# Fitting an antibody to the response regulatory domain of histidine kinase M

The antibody covered a patch of helices and loops where charged side chains lay among leucines and a proline. This surface belonged to the response regulatory domain of hybrid signal transduction histidine kinase M from Dictyostelium discoideum. All structures and changes in binding described here were computed, and none was checked by experiment.

Target sequence: NILLVEDNLVNAKIAMTVLRKHNFRVELSKNGQLAMERIKQSHSSFDLILMDIHMPVMDGITCSKLTRKFETEHGLKHLPIIALTADATTGHKNLCLEAGCNEFMSKPLDYALLISLLKKLV

Starting antibody Fv: VH: EVQLVESGGGLVQPGGSLRLSCAASGFTLSDYYMTWVRQAPGKGLEWVSVIDFDDVTNYADSVKGRFTISRHNSKNTLFLQMNSLRAEDTAVYYCARALGSGIFDVWGQGTTVTVSS VL: DIQMTQSPSSLSASVGDRVTITCRASQSIKIFLNWYQQKPGKAPKLLIFAASNLETGAPSRFSGSGSGTDFTLTISSLQPEDFATYYCQQGYDPQPYTFGQGTKLEIK

A model of the two together, with the target as the first chain:
């Protein structure tokens, strides 16, 4: 069961379609604030988070930091977070790592690579 | 340059107390998880405690109720108050910065605590 | 607690050898496995994080692999400065974070 955090409806629909074809259950949150609400509600129901970094309301960096904070404060085991970002610079990757992301994928997504990565992380 | 420097170790009798300090430079300590890890002589590494950026703390069962992790943000300094010390607390104590979920990327040089009568 | 078991506990090898150290978790820790190097009298130093990501400044001869319960640290061509003790550590369950018992790598 995957939590997809993505504000772009076209990107979200494509991702969900591909993931569901490969037998992943996918739930969408349209921004970081909605994602945090779902994480606080049902953390144990998810196996992995796909986190778009650039989003309105609450960006993916902030959402990742808050997710790790929630997990640590409640003694919860950490969910894998894959950052989805157009910015593949070393400085940006370091920022994602510091926020708690585990892996990174550049946009536009290579779905074959994504599926391969997801199968390793579950 | 990112750096952590521990101090405050020494020799103490069983039942005694010590306060360890860890001065951070090159980064803002309150932006990160900070942790203490110890290593008994000739032994491996053991996680002791963690503090998050809202001062929520967690402890290993072996030190709960006896040790308190804290920090002073304006001095960029982490502390470990150790009370009711036992011989098994004898170790080198390292402070470490945590990146993301449980990655300890920067370590201090360690300070030695010896609990002996 | 998640038990981390390293194998072997000690290892003798020659400069230029390919060395493999394993770490097994008592339950799945997904990719939340970190490797540290510690030289005598020195603090541990992060080497690999999230199973396979090389820390900035770590030599490229080090690599990590694995997920779930079985993880491997590999040194492709051993150098004199690599003789140290290596620890794995799970970052999956923060209460408590746990380390393997260590693998001491010695000169043959």
């Amino acid at each position: 069961n995957i939590l997809l955090v993505e504000d772009n409806l076209v990107n979200a629909k494509i991702a969900m379609t591909v993931l569901r074809k490969h037998n992943f259950r996918v739930e969408l949150s349209k921004n970081g604030q909605l994602a945090m609400e779902r994480i606080k509600q049902s953390h144990s129901s998810f196996d992995l988070i796909l986190m778009d970094i650039h989003m309105p309301v609450m960006d993916g960096i902030t959402c990742s930091k808050l997710t790790r904070k929630f997990e640590t404060e409640h003694g919860l085991k950490h969910l894998p977070i894959i950052a989805l970002t157009a910015d593949a610079t070393t400085g940006h990757k370091n920022l994602c790592l510091e926020a708690g992301c585990n892996e990174f994928m550049s946009k536009p997504l290579d779905y074959a690579l994504l599926i391969s990565l997801l199968k390793k992380l579950v | 340059e990112v750096q952590l420097v521990e101090s405050g170790g020494g020799l103490v009798q069983p039942g005694g107390s010590l306060r360890l300090s860890c001065a951070a430079s090159g980064f803002t300590l309150s932006d990160y998880y900070m942790t203490w890890v110890r290593q008994a002589p000739g032994k491996g590494l053991e996680w002791v405690s963690v503090i998050d950026f809202d001062d929520v703390t967690n402890y290993a069962d072996s030190v709960k109720g006896r040790f308190t992790i804290s920090r002073h943000n304006s001095k960029n300094t982490l502390f470990l108050q150790m009370n009711s010390l036992r011989a098994e607390d004898t170790a080198v104590y390292y402070c470490a910065r945590a990146l993301g979920s449980g990655i300890f990327d920067v370590w201090g040089q360690g300070t030695t605590v010896t609990v002996s009568s | 607690d998640i038990q981390m078991t390293q194998s072997p506990s000690s290892l003798s090898a020659s400069v230029g050898d390919r060395v493999t150290i394993t770490c097994r978790a008592s339950q799945s820790i997904k990719i939340f496995l970190n490797w540290y190097q510690q030289k005598p009298g020195k603090a541990p130093k992060l080497l690999i994080f999230a199973a396979s990501n090389l820390e900035t400044g770590a030599p490229s001869r080090f690599s990590g692999s694995g997920s779930g319960t079985d993880f491997t640290l590999t040194i492709s061509s051993l150098q004199p400065e690599d003789f140290a003790t290596y620890y794995c550590q799970q970052g999956y369950d923060p209460q408590p974070y746990t380390f393997g018992q260590g693998t001491k790598l010695e000169i043959k």

Numbering runs sequentially along each chain. Antibody residues carry HC (heavy chain) or LC (light chain), and unprefixed residues are the target's. At the start, the HC met the helical stretch from R68 to E73, along with E98, while the LC covered the loop from G75 to P80 and reached L97, N102 and L121. Each variant was built on the best design so far, called the reference, and compared with it.

## 1. HC position 100

HC G100->S ranked lower than the starting design. This CDR-H3 glycine had only grazed E98, and with serine the complex could not be modelled reliably. The loop may have needed glycine's small size or backbone freedom.

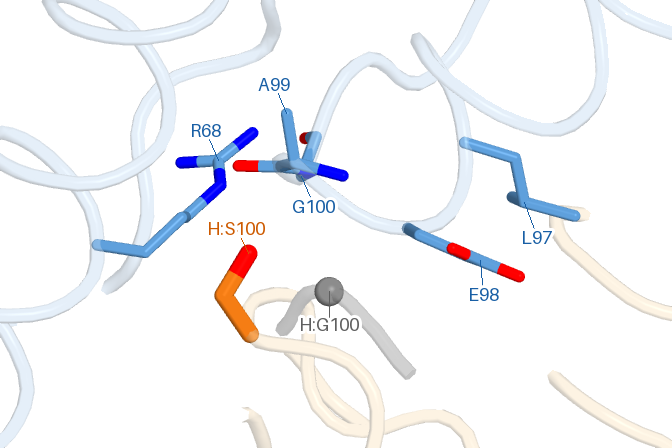
HC G100->S is laid onto the reference pose near target R68 and L97 to G100, with the old side chain gray, the new one orange and target residues blue. Each close-up shows one of several predicted models, with close polar atoms joined by dashes; the description keeps to bonds found in a majority of the models.

## 2. HC position 53 and LC positions 91 and 97

HC F53->L/LC G91->P/LC Y97->I was predicted to impair binding. HC F53 had rested against K69, LC G91 had brushed H78, and LC Y97 had hydrogen-bonded to H78. Isoleucine cannot make that side-chain bond, but with three swaps and no dependable pose, the cause stayed open.

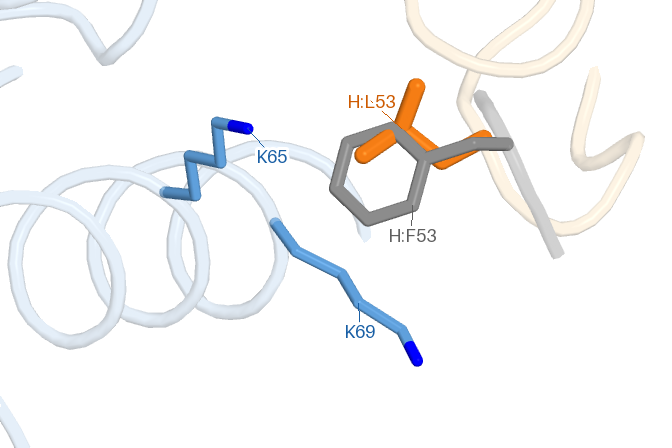
HC F53->L is shown with target K65 and K69.

## 3. LC position 92

LC Y92->S came out behind in the prediction. The CDR-L3 tyrosine had lain against K77 and H78, its backbone hydrogen-bonded to that of H78. The variant's placement was uncertain. Serine could in principle keep a backbone bond, so the missing ring was the likelier problem.

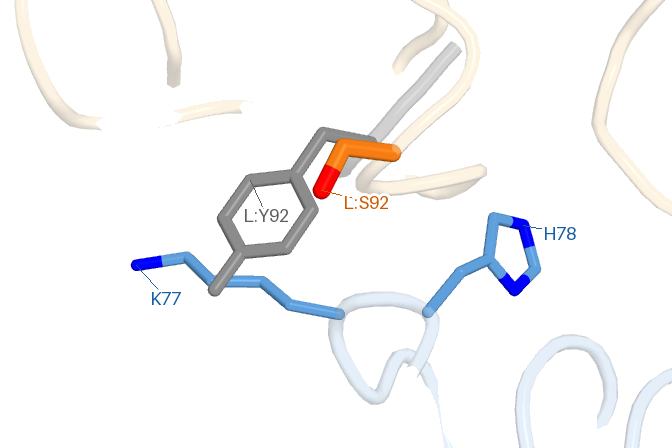
LC Y92->S is overlaid on the reference pose beside target K77 and H78.

## 4. HC position 99

HC L99->H was predicted to be deleterious. The CDR-H3 leucine had packed against E98, and no trustworthy arrangement emerged for histidine. Its rigid, polar ring may have fitted this spot poorly.

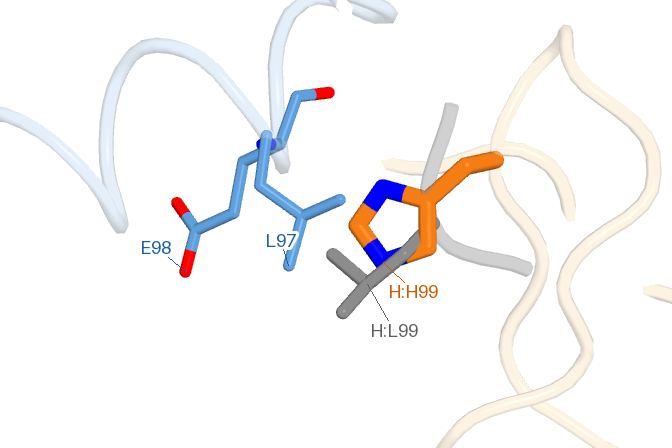
HC L99->H is placed on the reference pose near target L97 and E98.

## 5. LC position 91

LC G91->S ranked higher and became the reference. Serine, like glycine, made only glancing contact with H78, while HC Y33 lost a hydrogen bond to the R68 backbone. These contacts did not explain the gain.

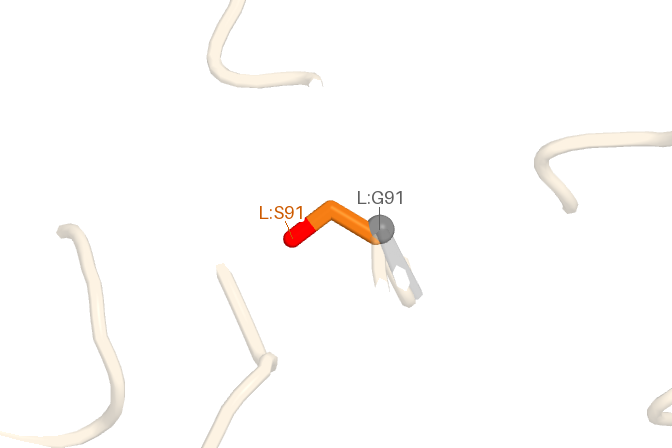
LC G91->S is shown with no target residue near enough to draw.

## 6. HC position 52

HC D52->A was expected to enhance affinity and was carried forward. The CDR-H2 aspartate had sat close to E73, one negative charge facing another. Alanine made no lasting target contact, so the benefit probably came from relieving that repulsion.

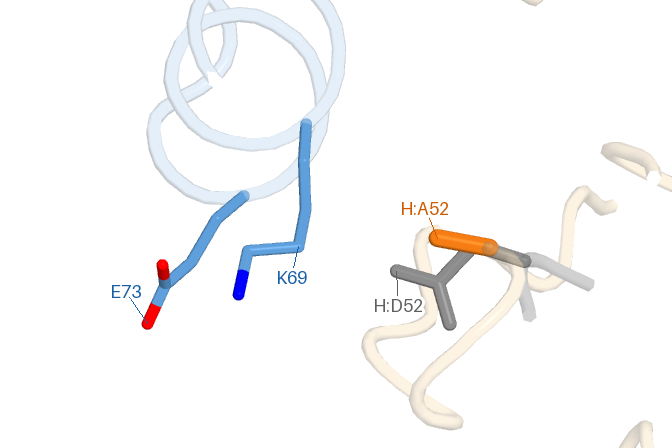
HC D52->A is shown with target K69 and E73.

## 7. HC position 53 and LC position 92

HC F53->W/LC Y92->T ranked far lower. In the reference, HC F53 lay against K65 and K69, and LC Y92 still held K77 and H78. The variant had no convincing pose. Losing the tyrosine ring again was a plausible cause, though the bulkier tryptophan could also have contributed.

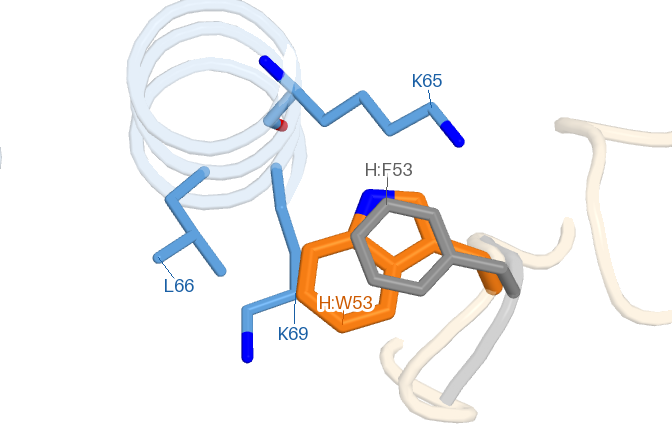
HC F53->W is superimposed on the reference pose with target K65, L66 and K69.

## 8. LC position 50

LC A50->K was predicted to be strongly deleterious. The CDR-L2 alanine had just reached N102, and the lysine variant could not be positioned with confidence. A long, charged side chain may have found too little room there.

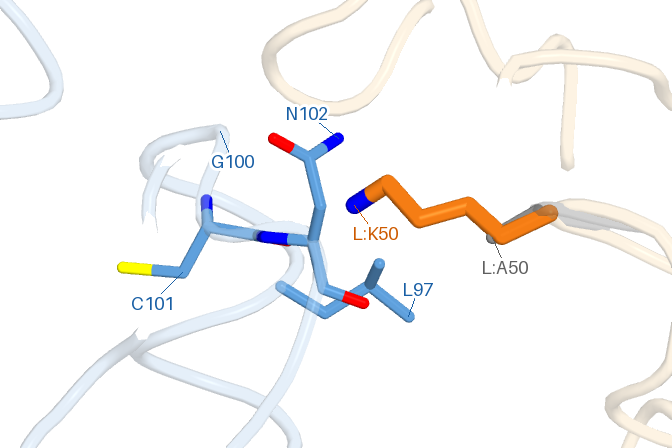
LC A50->K is laid onto the reference pose near target L97, G100, C101 and N102.

## 9. HC positions 54 and 99 and LC position 96

HC D54->E/HC L99->T/LC P96->S came out ahead in the prediction and replaced the reference. Glutamate kept the aspartate's packing and salt bridge with K69, and threonine touched L97 and E98 as leucine had. Neither residue at LC 96 held a stable target contact.

The new contacts centered on T72, which gained a hydrogen bond from HC Y33 and packing from HC A52 and HC V56. A closer fit on that helix may have helped, but no single swap could be credited.

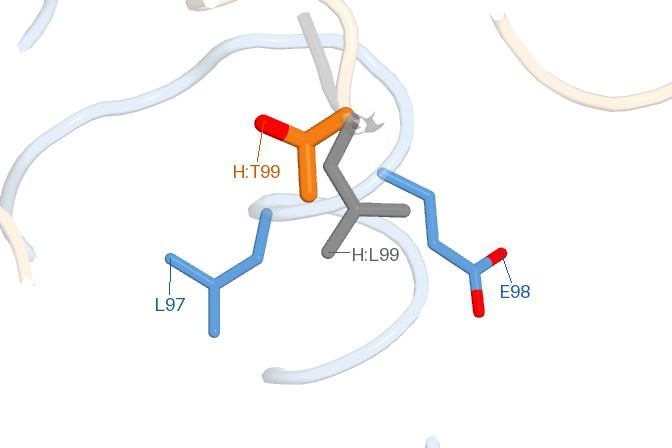
HC L99->T is shown with target L97 and E98.

## 10. LC position 92

LC Y92->Q was expected to reduce affinity sharply. The tyrosine had still been engaging K77 and H78, and its replacement left the binding mode unresolved. Glutamine is longer than serine or threonine but also lacks a ring, which suggested that this loop favored a broad aromatic face.

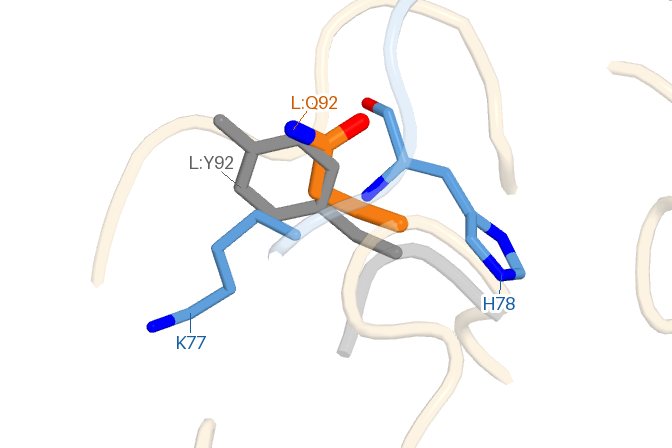
LC Y92->Q is overlaid on the reference pose beside target K77 and H78.

## 11. LC position 53

LC N53->Y fell far behind in the prediction. The CDR-L2 asparagine had hydrogen-bonded to E103, on a target strand, and the tyrosine variant gave no reliable complex. The much larger side chain probably could not offer a donor in the same place.

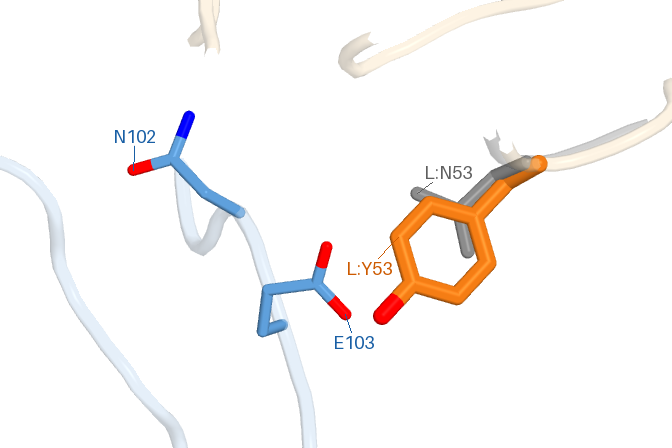
LC N53->Y is placed on the reference pose near target N102 and E103.

## 12. HC position 100

HC G100->N was predicted to impair binding severely. By now the glycine formed a backbone-to-backbone hydrogen bond with E98, whereas the variant's pose was uncertain. Taken with serine, this suggested that a side chain here hindered the loop's close approach.

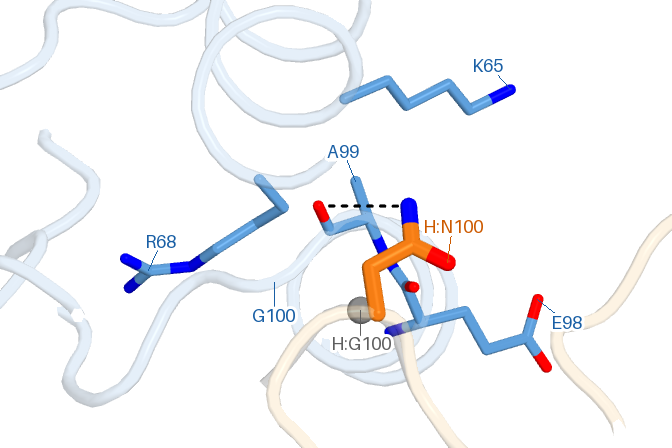
HC G100->N is shown with target K65, R68, E98, A99 and G100.

## 13. HC positions 33 and 105

HC Y33->V/HC D105->A ranked far higher and became the reference. The CDR-H1 tyrosine had packed on R68 and hydrogen-bonded to T72 and the backbones of R68 and K69. Valine kept none of these contacts, and HC 105 had no steady hold on the target before or after.

Elsewhere, HC F53 gained packing on R68 and A99, and HC R97 formed a salt bridge with E98, while LC I31 left N102 and LC P94 left G75. The smaller valine may have made room for the phenylalanine, and removing the aspartate may have freed the arginine. Neither swap was tested alone.

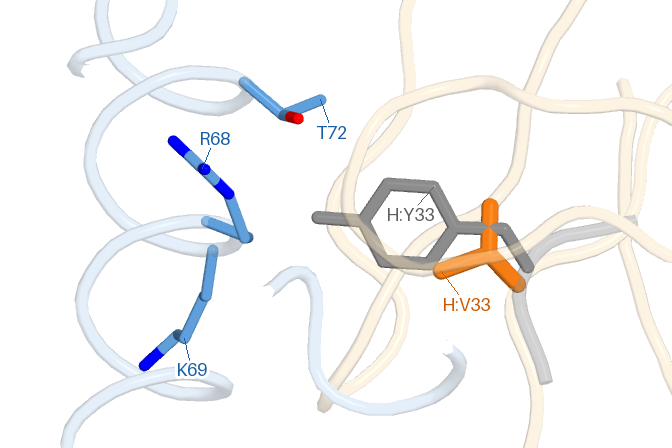
HC Y33->V is shown with target R68, K69 and T72.

## 14. HC positions 56 and 99 and LC position 94

HC V56->N/HC T99->H/LC P94->V was expected to reduce affinity greatly. HC V56 had covered K69, T72 and E73, HC T99 had met L97 and E98, and LC P94 had nestled against T72, L76 and H78. Three packing sites changed together and no credible pose resulted, so the loss could not be apportioned, although histidine at HC 99 had already ranked lower alone.

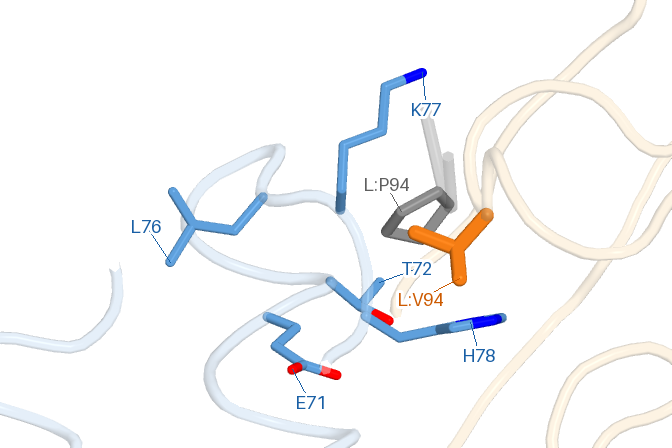
LC P94->V is shown with target E71, T72, L76, K77 and H78.

## 15. HC position 53

HC F53->K ranked far lower. Phenylalanine had packed against K65, R68 and A99, while lysine made no persistent contact. Hydrogen bonds from HC N58 to the T72 backbone and from LC Y97 to H78 disappeared, as did HC V56 packing on K69. New LC contacts with L79, N102 and K120 evidently did not compensate. A ring can lie along the carbon chains of K65 and R68, whereas lysine was probably repelled by their charges.

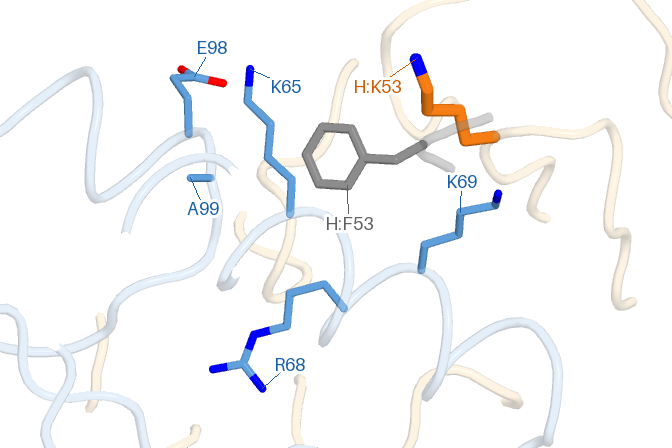
HC F53->K is shown with target K65, R68, K69, E98 and A99.

## The resulting design and its interface

Variant 13 was the best overall, ranking far higher than the start with a confidently predicted interface. It carried HC Y33->V/HC D52->A/HC D54->E/HC L99->T/HC D105->A/LC G91->S/LC P96->S.

Final sequence: VH: EVQLVESGGGLVQPGGSLRLSCAASGFTLSDYVMTWVRQAPGKGLEWVSVIAFEDVTNYADSVKGRFTISRHNSKNTLFLQMNSLRAEDTAVYYCARATGSGIFAVWGQGTTVTVSS VL: DIQMTQSPSSLSASVGDRVTITCRASQSIKIFLNWYQQKPGKAPKLLIFAASNLETGAPSRFSGSGSGTDFTLTISSLQPEDFATYYCQQSYDPQSYTFGQGTKLEIK

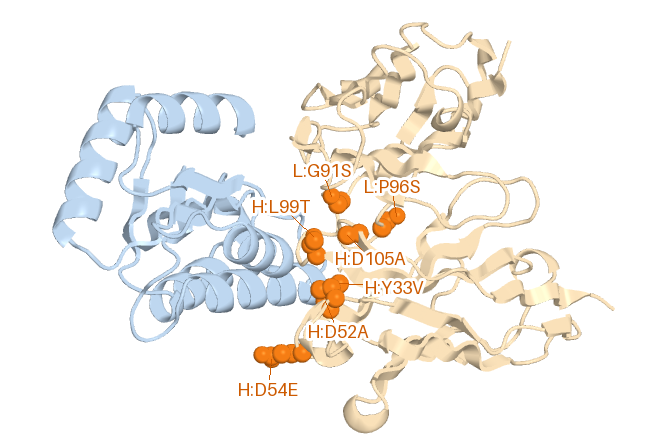
The whole final complex is shown with the target pale blue, the binder pale orange and the side chains that differ from the start as orange spheres.

On the helix from K65 to E73, the predictions favored phenylalanine at HC 53, an acid at HC 54 to pair with K69, and compact nonpolar residues at HC 52 and HC 56. Around E98, they favored glycine at HC 100, leucine or threonine at HC 99, and a salt bridge from HC R97. Valine at HC 33 and alanine at HC 105 were supported only as a pair.

On the loop from G75 to P80, tyrosine at LC 92 had the clearest support, with LC F32, LC P94 and LC Y97 also gathered around H78. Near N102 and E103, the predictions preferred small alanine at LC 50 and asparagine at LC 53.

The choices to avoid, by these predictions, were an acid at HC 52 facing E73, lysine at HC 53, histidine at HC 99, an added side chain at HC 100, loss of the ring at LC 92, and bulky replacements at LC 50 or LC 53.